Student: The target is a DUF2203 domain-containing protein from Chloroflexota, possibly just one domain of it: MTRFYGIDEANEALPDVERILLDLRDQRAELIRLRDAVLAASRGSGSNGSAEQDAPPGDPDAEAPTTGDPDARNPEAAAARRLMRLRMQGLIDQMQAGVTRLVERDVTLREIEAGLIDFPALASGRQIWLCWRLGESDIEWWHELDEGFAGRRRLTDLT

The starting binder is a nanobody: QVQLVESGGGLVQPGGSLRLSCAASGFNVIAYAMGWFRQDPGKEREFVAALDGLLSDTAYADSVKGRFTISRDNAKNTLYLQMNNPKPEDTAVYYCARLRSLGGLGRPEDYAYWGQGTQVTVSS

In silico complex, binder last:
């Protein structure tokens, strides 16, 4: 069941929600960095000759088959890749928990990088979204259910 | 429990368009990597497109690049596949799937949950 927020209730929730959003943004940035590092290390270990393909993103856990075990030849690099993968799994687990905490508050997460969320609210007998993004102060924006961030208006225009 | 329900399949003319939907329940699509696969009778499932919810990365099979677009609506907890300019070789049963924690976006064996599929038929 979706609960509905009044403006004061949404503003009271913002400090906790903001903390979750900041963590998600930082965790996502680190996850990207680690994935890129693991992929670069995997290409350097197996084979690195040509321009990058337009293939789907590779499996960061995939290892290239080799005639000699490249991990045996460079155990320090292999250990570093393993630690990066373990860190990635920990970040994913933390981010999934953070998303769950927002959903349990009936907060809709639109974008992690921008920290964009909507709170469900009622106005004039209909459901609307109270819209908020990291870097904003108190709730100042709303939009209709079928509109998005680009269609949001100031609360002073709410009818 | 995790459920994936595809819809939007049907008959489409070459050069037309069709949008497939995958309604998810039991998890939040923004927190997971998800993909579309397709299957001809008697063949293995073929990767079509994937979207990593946490990283916002997308991947496409070469055969559909520039024609198909994967997207999601987090408020509706739904994954989409927009199929523009379909060709007769795109005729297949299309499946929505959710990746395990860490896995290859294009590897069907790394996906833990699957929908029942929706038929797309591209006529001439």
């Amino acid at each position: 069941m979706t609960r509905f927020y009044g403006i004061d209730e949404a503003n009271e929730a913002l400090p906790d929600v903001e903390r979750i959003l900041l963590d998600l943004r930082d965790q996502r940035a680190e996850l990207i960095r680690l994935r890129d590092a693991v992929l670069a290390a995997s290409r350097g270990s197996g084979s690195n000759g040509s321009a990058e393909q337009d293939a789907p993103p590779g499996d960061p856990d995939a290892e290239a088959p080799t005639t000699g075990d490249p991990d045996a030849r460079n155990p320090e690099a292999a250990a570093a890749r393993r630690l990066m993968r373990l860190r990635m799994q920990g970040l994913i687990d933390q981010m999934q928990a953070g998303v769950t905490r927002l959903v349990e508050r009936d907060v809709t997460l639109r974008e992690i990088e921008a920290g964009l969320i909507d709170f469900p609210a009622l106005a004039s007998g209909r459901q609307i979204w109270l819209c908020w993004r990291l870097g904003e102060s108190d709730i100042e924006w709303w939009h209709e259910l079928d509109e998005g961030f680009a269609g949001r208006r100031r609360l002073t225009d709410l009818t | 429990q995790v459920q994936l329900v595809e819809s939007g399949g049907g008959l489409v003319q070459p050069g037309g368009s069709l949008r497939l939907s995958c309604a998810a329940s039991g998890f939040n699509v923004i927190a997971y990597a998800m993909g579309w696969f397709r299957q001809d009778p008697g063949k293995e499932r073929e990767f079509v497109a994937a979207l990593d919810g946490l990283l916002s990365d997308t991947a496409y099979a070469d055969s559909v690049k520039g024609r198909f677009t994967i997207s999601r609506d987090n408020a509706k907890n739904t994954l989409y596949l927009q199929m523009n300019n379909p060709k007769p070789e795109d005729t297949a049963v299309y499946y929505c799937a959710r990746l395990r924690s860490l896995g290859g976006l294009g590897r069907p064996e790394d996906y833990a949950y699957w929908g029942q599929g929706t038929q797309v038929t591209v006529s001439s």

How does it sit?

Tutor: Every structure and binding verdict here comes from computation, not measurement. Numbering runs sequentially along each chain, without an antibody scheme.

The nanobody rests mainly on target helices. In CDR1, N28 touches target V99 and V103, I30 lies against V99, L109 and I112, and A31 and Y32 meet Q96. In CDR2, L54 covers target I92 and M95, L55 covers L31, I32 and R35, both make backbone hydrogen bonds to R28, and D57 forms a salt bridge with R35. CDR3 reaches target Q89 and I92, while framework N74 bonds to the target backbone at L109 and R110.

Student: Call the best design so far the template, with every change made on the binder. G103 in CDR3 has no steady target contact. Is G103A predicted to bind more weakly or more strongly?

Tutor: Probably neither; the predictions are roughly equal. The alanine only grazes target D59 and D61. Binder A75 gains contact with target W129, while hydrogen bonds to target R110 and Q89 disappear. The template stays.

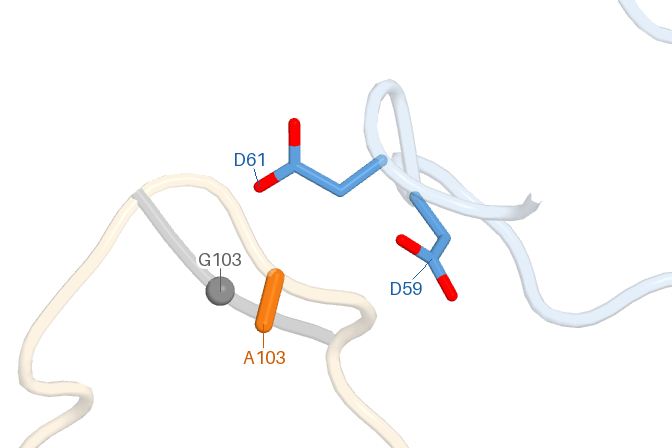
G103A near target D59 and D61, with the old side chain gray, the new one orange and target residues blue. These views use one predicted model apiece and draw its polar contacts as dashes; the discussion ignores those that don't recur across predictions.

Student: L54 touches target I92 and M95, while L105 in CDR3 has no steady partner. Does L54F with L105Y improve predicted binding, or is it a liability?

Tutor: It improves predicted binding, and both changes enter the template. F54 keeps the leucine's contacts and extends to target Q96, V99 and I112, while Y105 finds no steady partner. A flat ring plausibly covers this largely hydrophobic patch better, though the pairing prevents crediting either change alone.

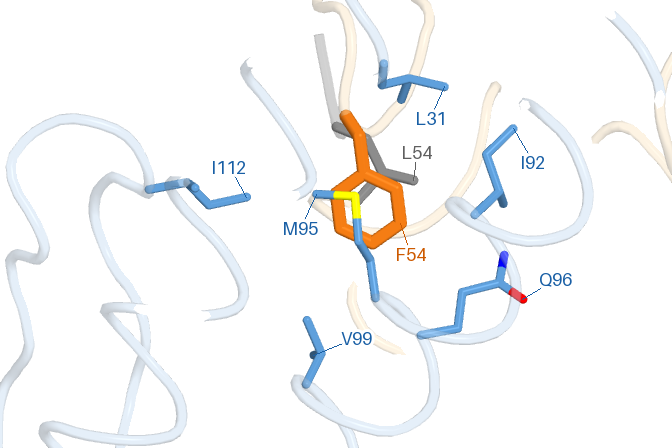
L54F among target I92, M95, Q96, V99 and I112.

Student: Y32 rests on target Q96, and A59 in CDR2 has no lasting contact. Does Y32E with A59Y retain less computed affinity than the template?

Tutor: Yes, it is predicted to retain less. The pose shifts, E32 hydrogen-bonds to target Q96, and Y59 meets target P57. Perhaps a charged group, costly to strip of water, replaces the ring poorly, but either change could be responsible.

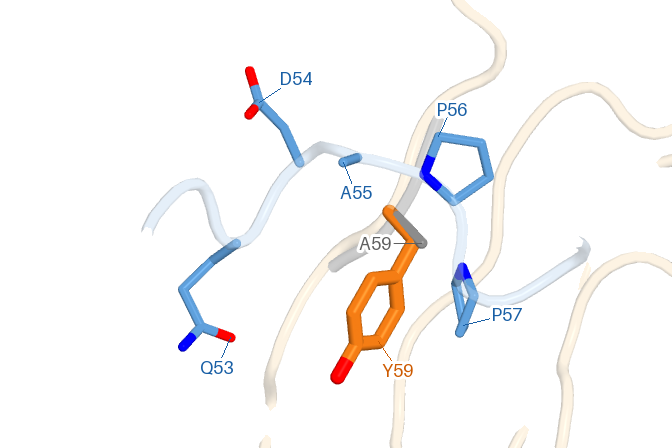
A59Y beside the target stretch from Q53 to P57.

Student: N28 touches target V99, and F54 covers the patch around target M95. Can you tell me whether N28L with F54W is expected to make a weaker binder?

Tutor: Yes, a far weaker one is predicted. L28 still touches target V99, and W54 keeps the phenylalanine's contacts while adding target L31. Nothing lost explains the drop; the larger ring may fit badly, though this pair cannot establish that.

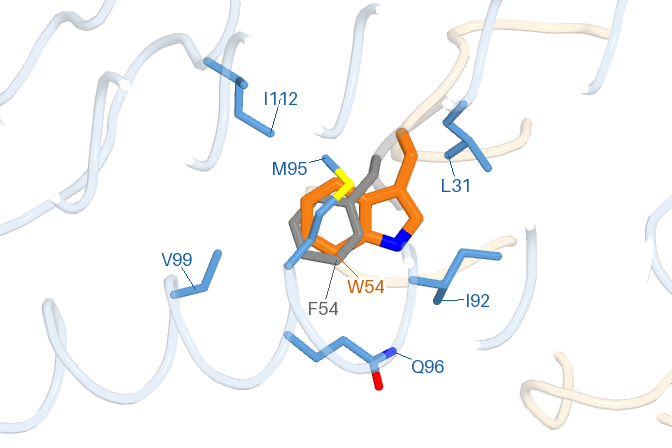
F54W among target L31, I92, M95, Q96, V99 and I112.

Student: F54L takes the ring off that patch, and T58I alters a CDR2 residue without steady contacts. How does this pair stack up against the template?

Tutor: Roughly level, by prediction, so the template stands. L54 gives up target Q96, V99 and I112, and I58 finds no partner. The pose shifts, letting binder A31, L102 and Y105 rest on target Q96, I92 and P57, respectively. That may compensate, so phenylalanine does not look indispensable.

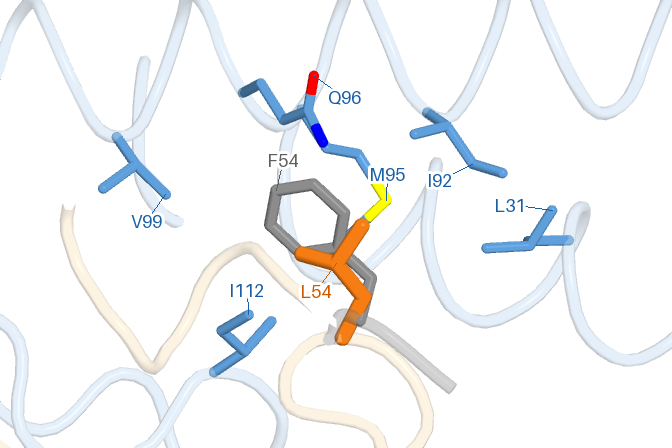
F54L with target I92, M95, Q96, V99 and I112.

Student: G104 in CDR3 makes no steady contact. Would G104V be expected to bind more weakly or more strongly?

Tutor: The prediction is about the same, and it is not kept. The pose moves and the valine lies against target D61 and E63. A hydrophobic side chain presumably gains little from acidic neighbors.

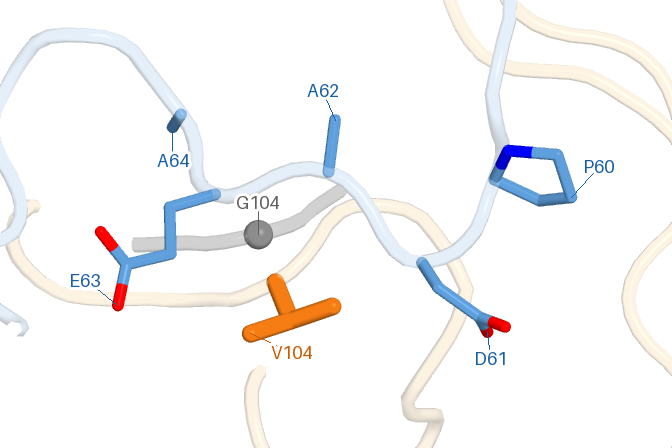
G104V beside target D61 and E63.

Student: Take F54L again, withdrawing the ring from around target M95, now with L99A at a CDR3 position lacking steady contacts. Improvement or liability?

Tutor: A predicted liability. L54 touches target L31, I92 and M95 but loses Q96, V99 and I112, and A99 has no partner. Since F54L was tolerated alongside T58I, binder L99 may help support its loop, though the contacts do not show this.

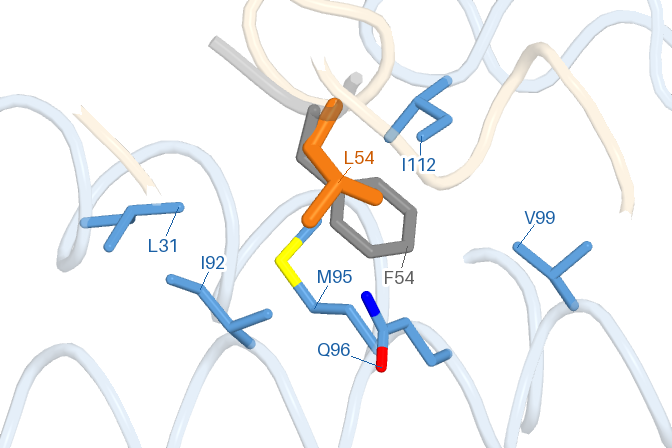
F54L near target L31, I92 and M95.

Student: F54 both covers that patch and bonds through its backbone to target R28. Does F54P alone retain less predicted affinity?

Tutor: Yes, less is expected. In a shifted pose the bond survives, but proline lies against only target L31 and M95. Its small ring probably leaves the patch underfilled, and it also constrains the backbone.

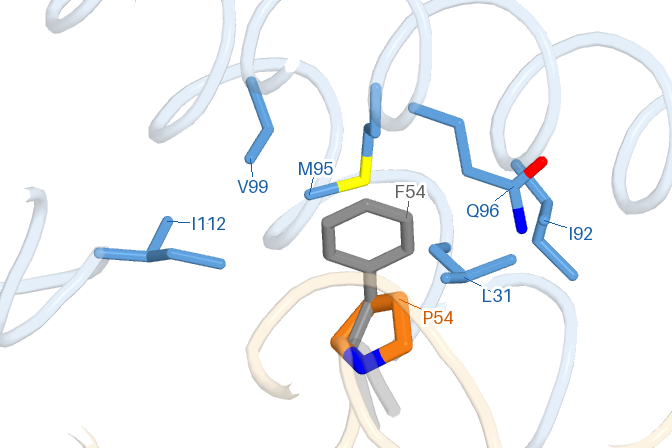
F54P with target L31, I92, M95, Q96, V99 and I112.

Student: Back to Y32, on target Q96, and A59, with no steady partner. Is Y32Q with A59L computed to make a weaker binder?

Tutor: Yes, the prediction is weaker. Q32 scarcely reaches target Q96, L59 finds no partner, and binder A31 loses its backbone bond to Q96. The tyrosine may steady CDR1 here, but both variants replacing it also change position 59.

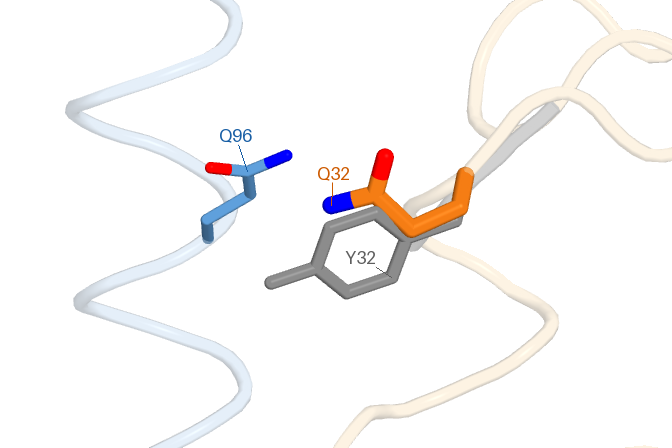
Y32Q beside target Q96.

Student: L102 in CDR3 makes a backbone hydrogen bond to target Q89. How does L102A compare with the template?

Tutor: They are computed to be about level, so nothing changes. Alanine just brushes target G58 and Q89, and binder A75 leaves target R110. The leucine apparently contributes little.

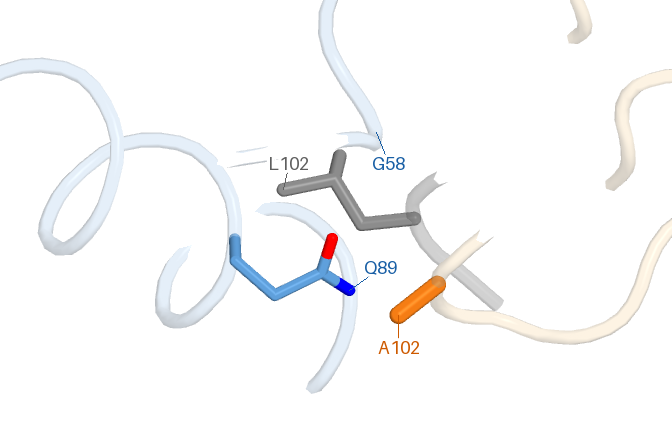
L102A near target G58 and Q89, with the old binder laid onto the new pose.

Student: F54 spans target I92, M95, Q96, V99 and I112. Is F54W by itself predicted to bind more weakly or more strongly?

Tutor: Much more weakly, by prediction. Tryptophan adds target L31 but loses V99, the pose shifts, and binder A31 loses its bond to target Q96. This change therefore suffices for a large drop, probably because the double ring is too bulky to seat well.

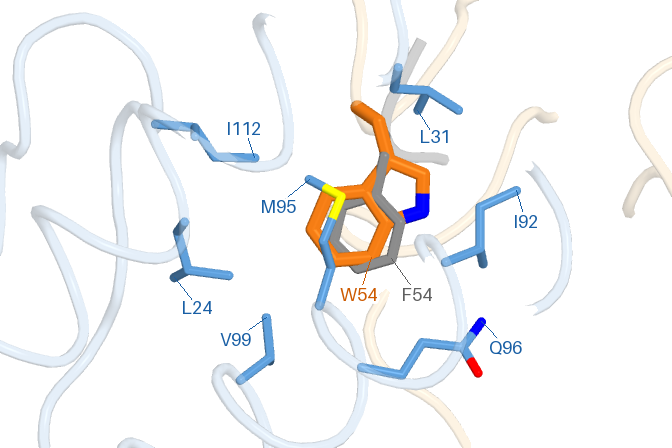
F54W surrounded by target L24, L31, I92, M95, Q96, V99 and I112.

Student: Binder N28 lies against target V99. Does N28K help modelled binding or hurt it?

Tutor: It helps, according to the prediction, and joins the template. Lysine touches both target V99 and V103. Its long hydrocarbon stem may lie across the valines while the charged tip stays in water. No salt bridge appears.

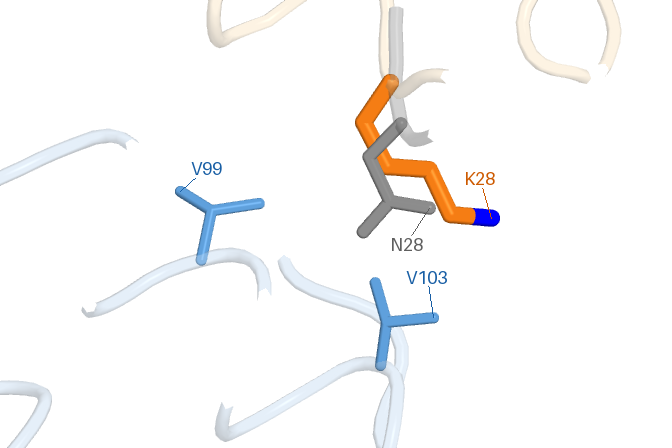
N28K beside target V99 and V103.

Student: I30 rests on target L109 and I112, while L102 now only skims target Q89. Does I30N with L102Y retain less predicted affinity?

Tutor: Yes, less in the model. Y102 gains target M88 and I92 and a backbone bond to Q89, but N30 hardly reaches target L109. The pose shifts, and binder L55 and N74 lose their bonds to target R28 and R110. Losing a hydrophobic anchor at 30 is a plausible cause, though it is not isolated.

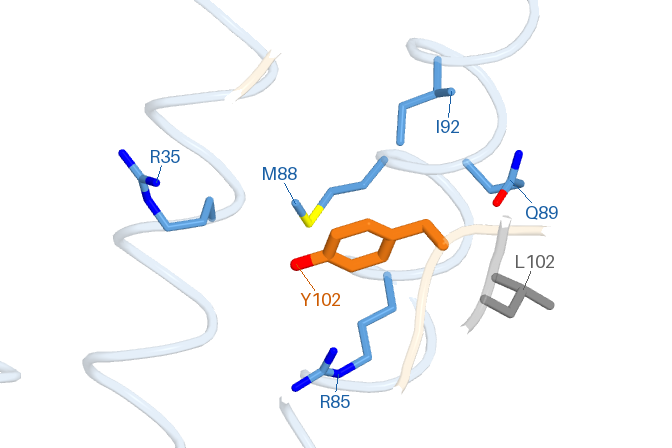
L102Y near target M88, Q89 and I92.

Student: F54 still occupies the patch around target M95. Is F54Q expected to make this a weaker binder?

Tutor: Yes, predicted to be far weaker. No reliable pose emerges, so there are no new contacts to describe. A polar amide probably cannot replace a ring among so many hydrophobic side chains.

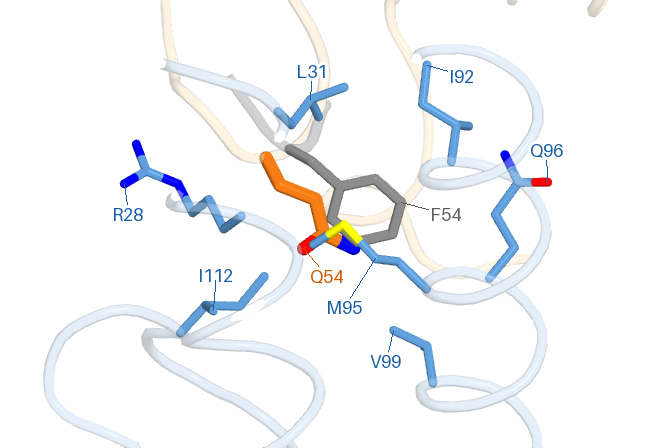
F54Q laid onto the earlier design's pose, near target R28, I92, M95, V99 and I112.

Student: G106 in CDR3 has no steady partner. How does G106V stack up?

Tutor: Roughly level in predicted binding, and the template remains. Although the pose shifts, valine finds no lasting contact either, which suggests this position matters little to the interface.

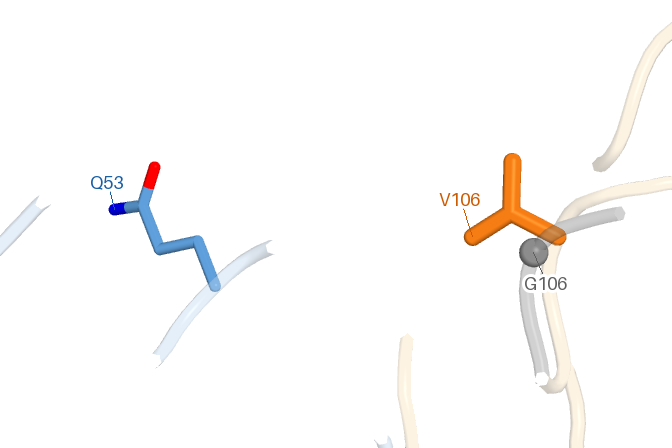
G106V with target Q53.

Student: R107 in CDR3 grazes target E63, and F54 covers its hydrophobic patch. Would F54P with R107Y be expected to bind more weakly or more strongly?

Tutor: Far more weakly, the prediction says, and no dependable pose is found. Proline alone was unfavorable on an earlier template. Removing a positive charge near the target's acidic stretch might add to that, but its share is unknown.

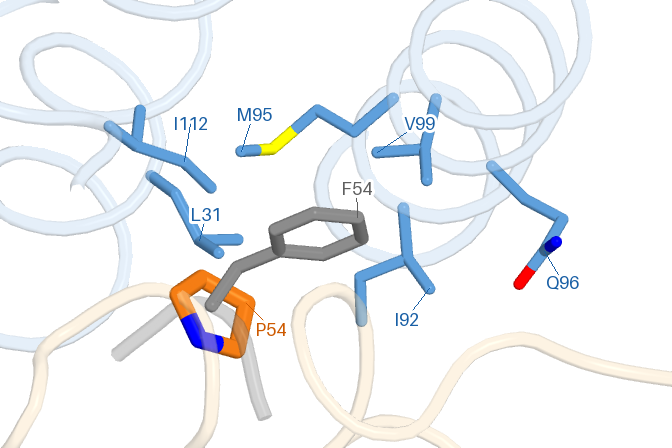
F54P with target L31, I92, M95, V99 and I112.

Student: L55 lies on target L31, I32 and R35 and bonds to R28, while binder D57 pairs with R35. Is L55Y with D57E an improvement or a liability?

Tutor: A large predicted liability. Y55 touches the same side chains and E57 keeps the salt bridge, but the pose shifts and position 55 loses its backbone bond to target R28. Either longer side chain could be pushing CDR2 out of place.

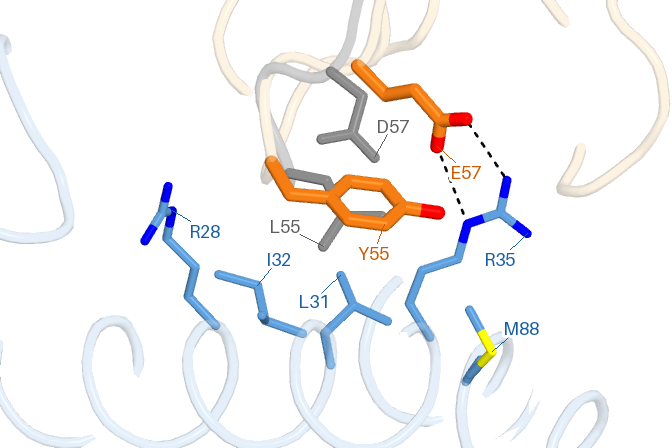
L55Y and D57E beside target R28, L31, I32 and R35.

Student: I30 touches target L109 and I112, and F54 shares I112 as part of its patch. Does I30D with F54W retain less computed affinity?

Tutor: Yes, far less is predicted, with no trustworthy pose. Tryptophan was already damaging alone. A charge against hydrophobic residues could make matters worse, but the effect of I30D cannot be separated.

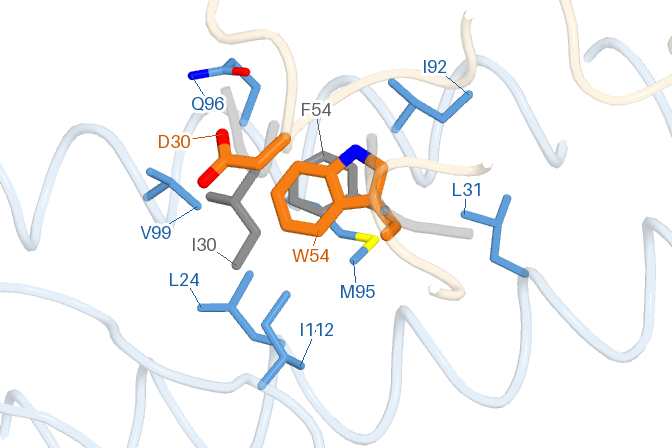
F54W and I30D with target L31, I92, M95, V99 and I112.

Student: Which design comes out best overall?

Tutor: The one carrying N28K, L54F and L105Y. It is predicted to bind far better than the start, with a confidently modelled interface: QVQLVESGGGLVQPGGSLRLSCAASGFKVIAYAMGWFRQDPGKEREFVAALDGFLSDTAYADSVKGRFTISRDNAKNTLYLQMNNPKPEDTAVYYCARLRSLGGYGRPEDYAYWGQGTQVTVSS

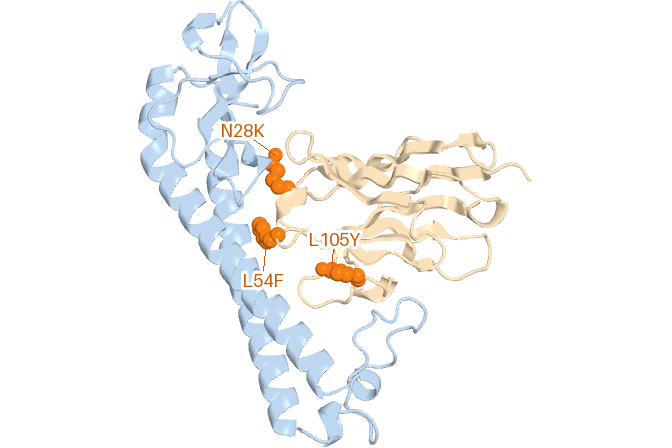
The whole final complex, with the target pale blue, the binder pale orange and side chains differing from the start as orange spheres.

Student: What does this target want from a binder?

Tutor: The predictions favor hydrophobic coverage of the right size, mainly from CDR1 and CDR2. At binder position 54, phenylalanine suits the patch of target I92, M95, Q96, V99 and I112. Leucine can serve in some settings, but avoid tryptophan, glutamine and proline. At 28, they favor lysine across target V99 and V103.

They also favor keeping binder I30 on target L109 and I112, A31 and Y32 on Q96, L55 on L31 and I32, and D57 paired with R35, with the backbone bonds to R28 intact. Polar replacements at 30 or 32 and larger residues at 55 and 57 fare poorly, though only paired changes support that. Framework N74 and A75 complete the interface at target R110.

CDR3 positions 102, 103, 104 and 106 tolerate the small hydrophobic replacements tried, without predicted gain. Extra contacts are no guarantee here; the predictions favor those that leave CDR1 and CDR2 well seated.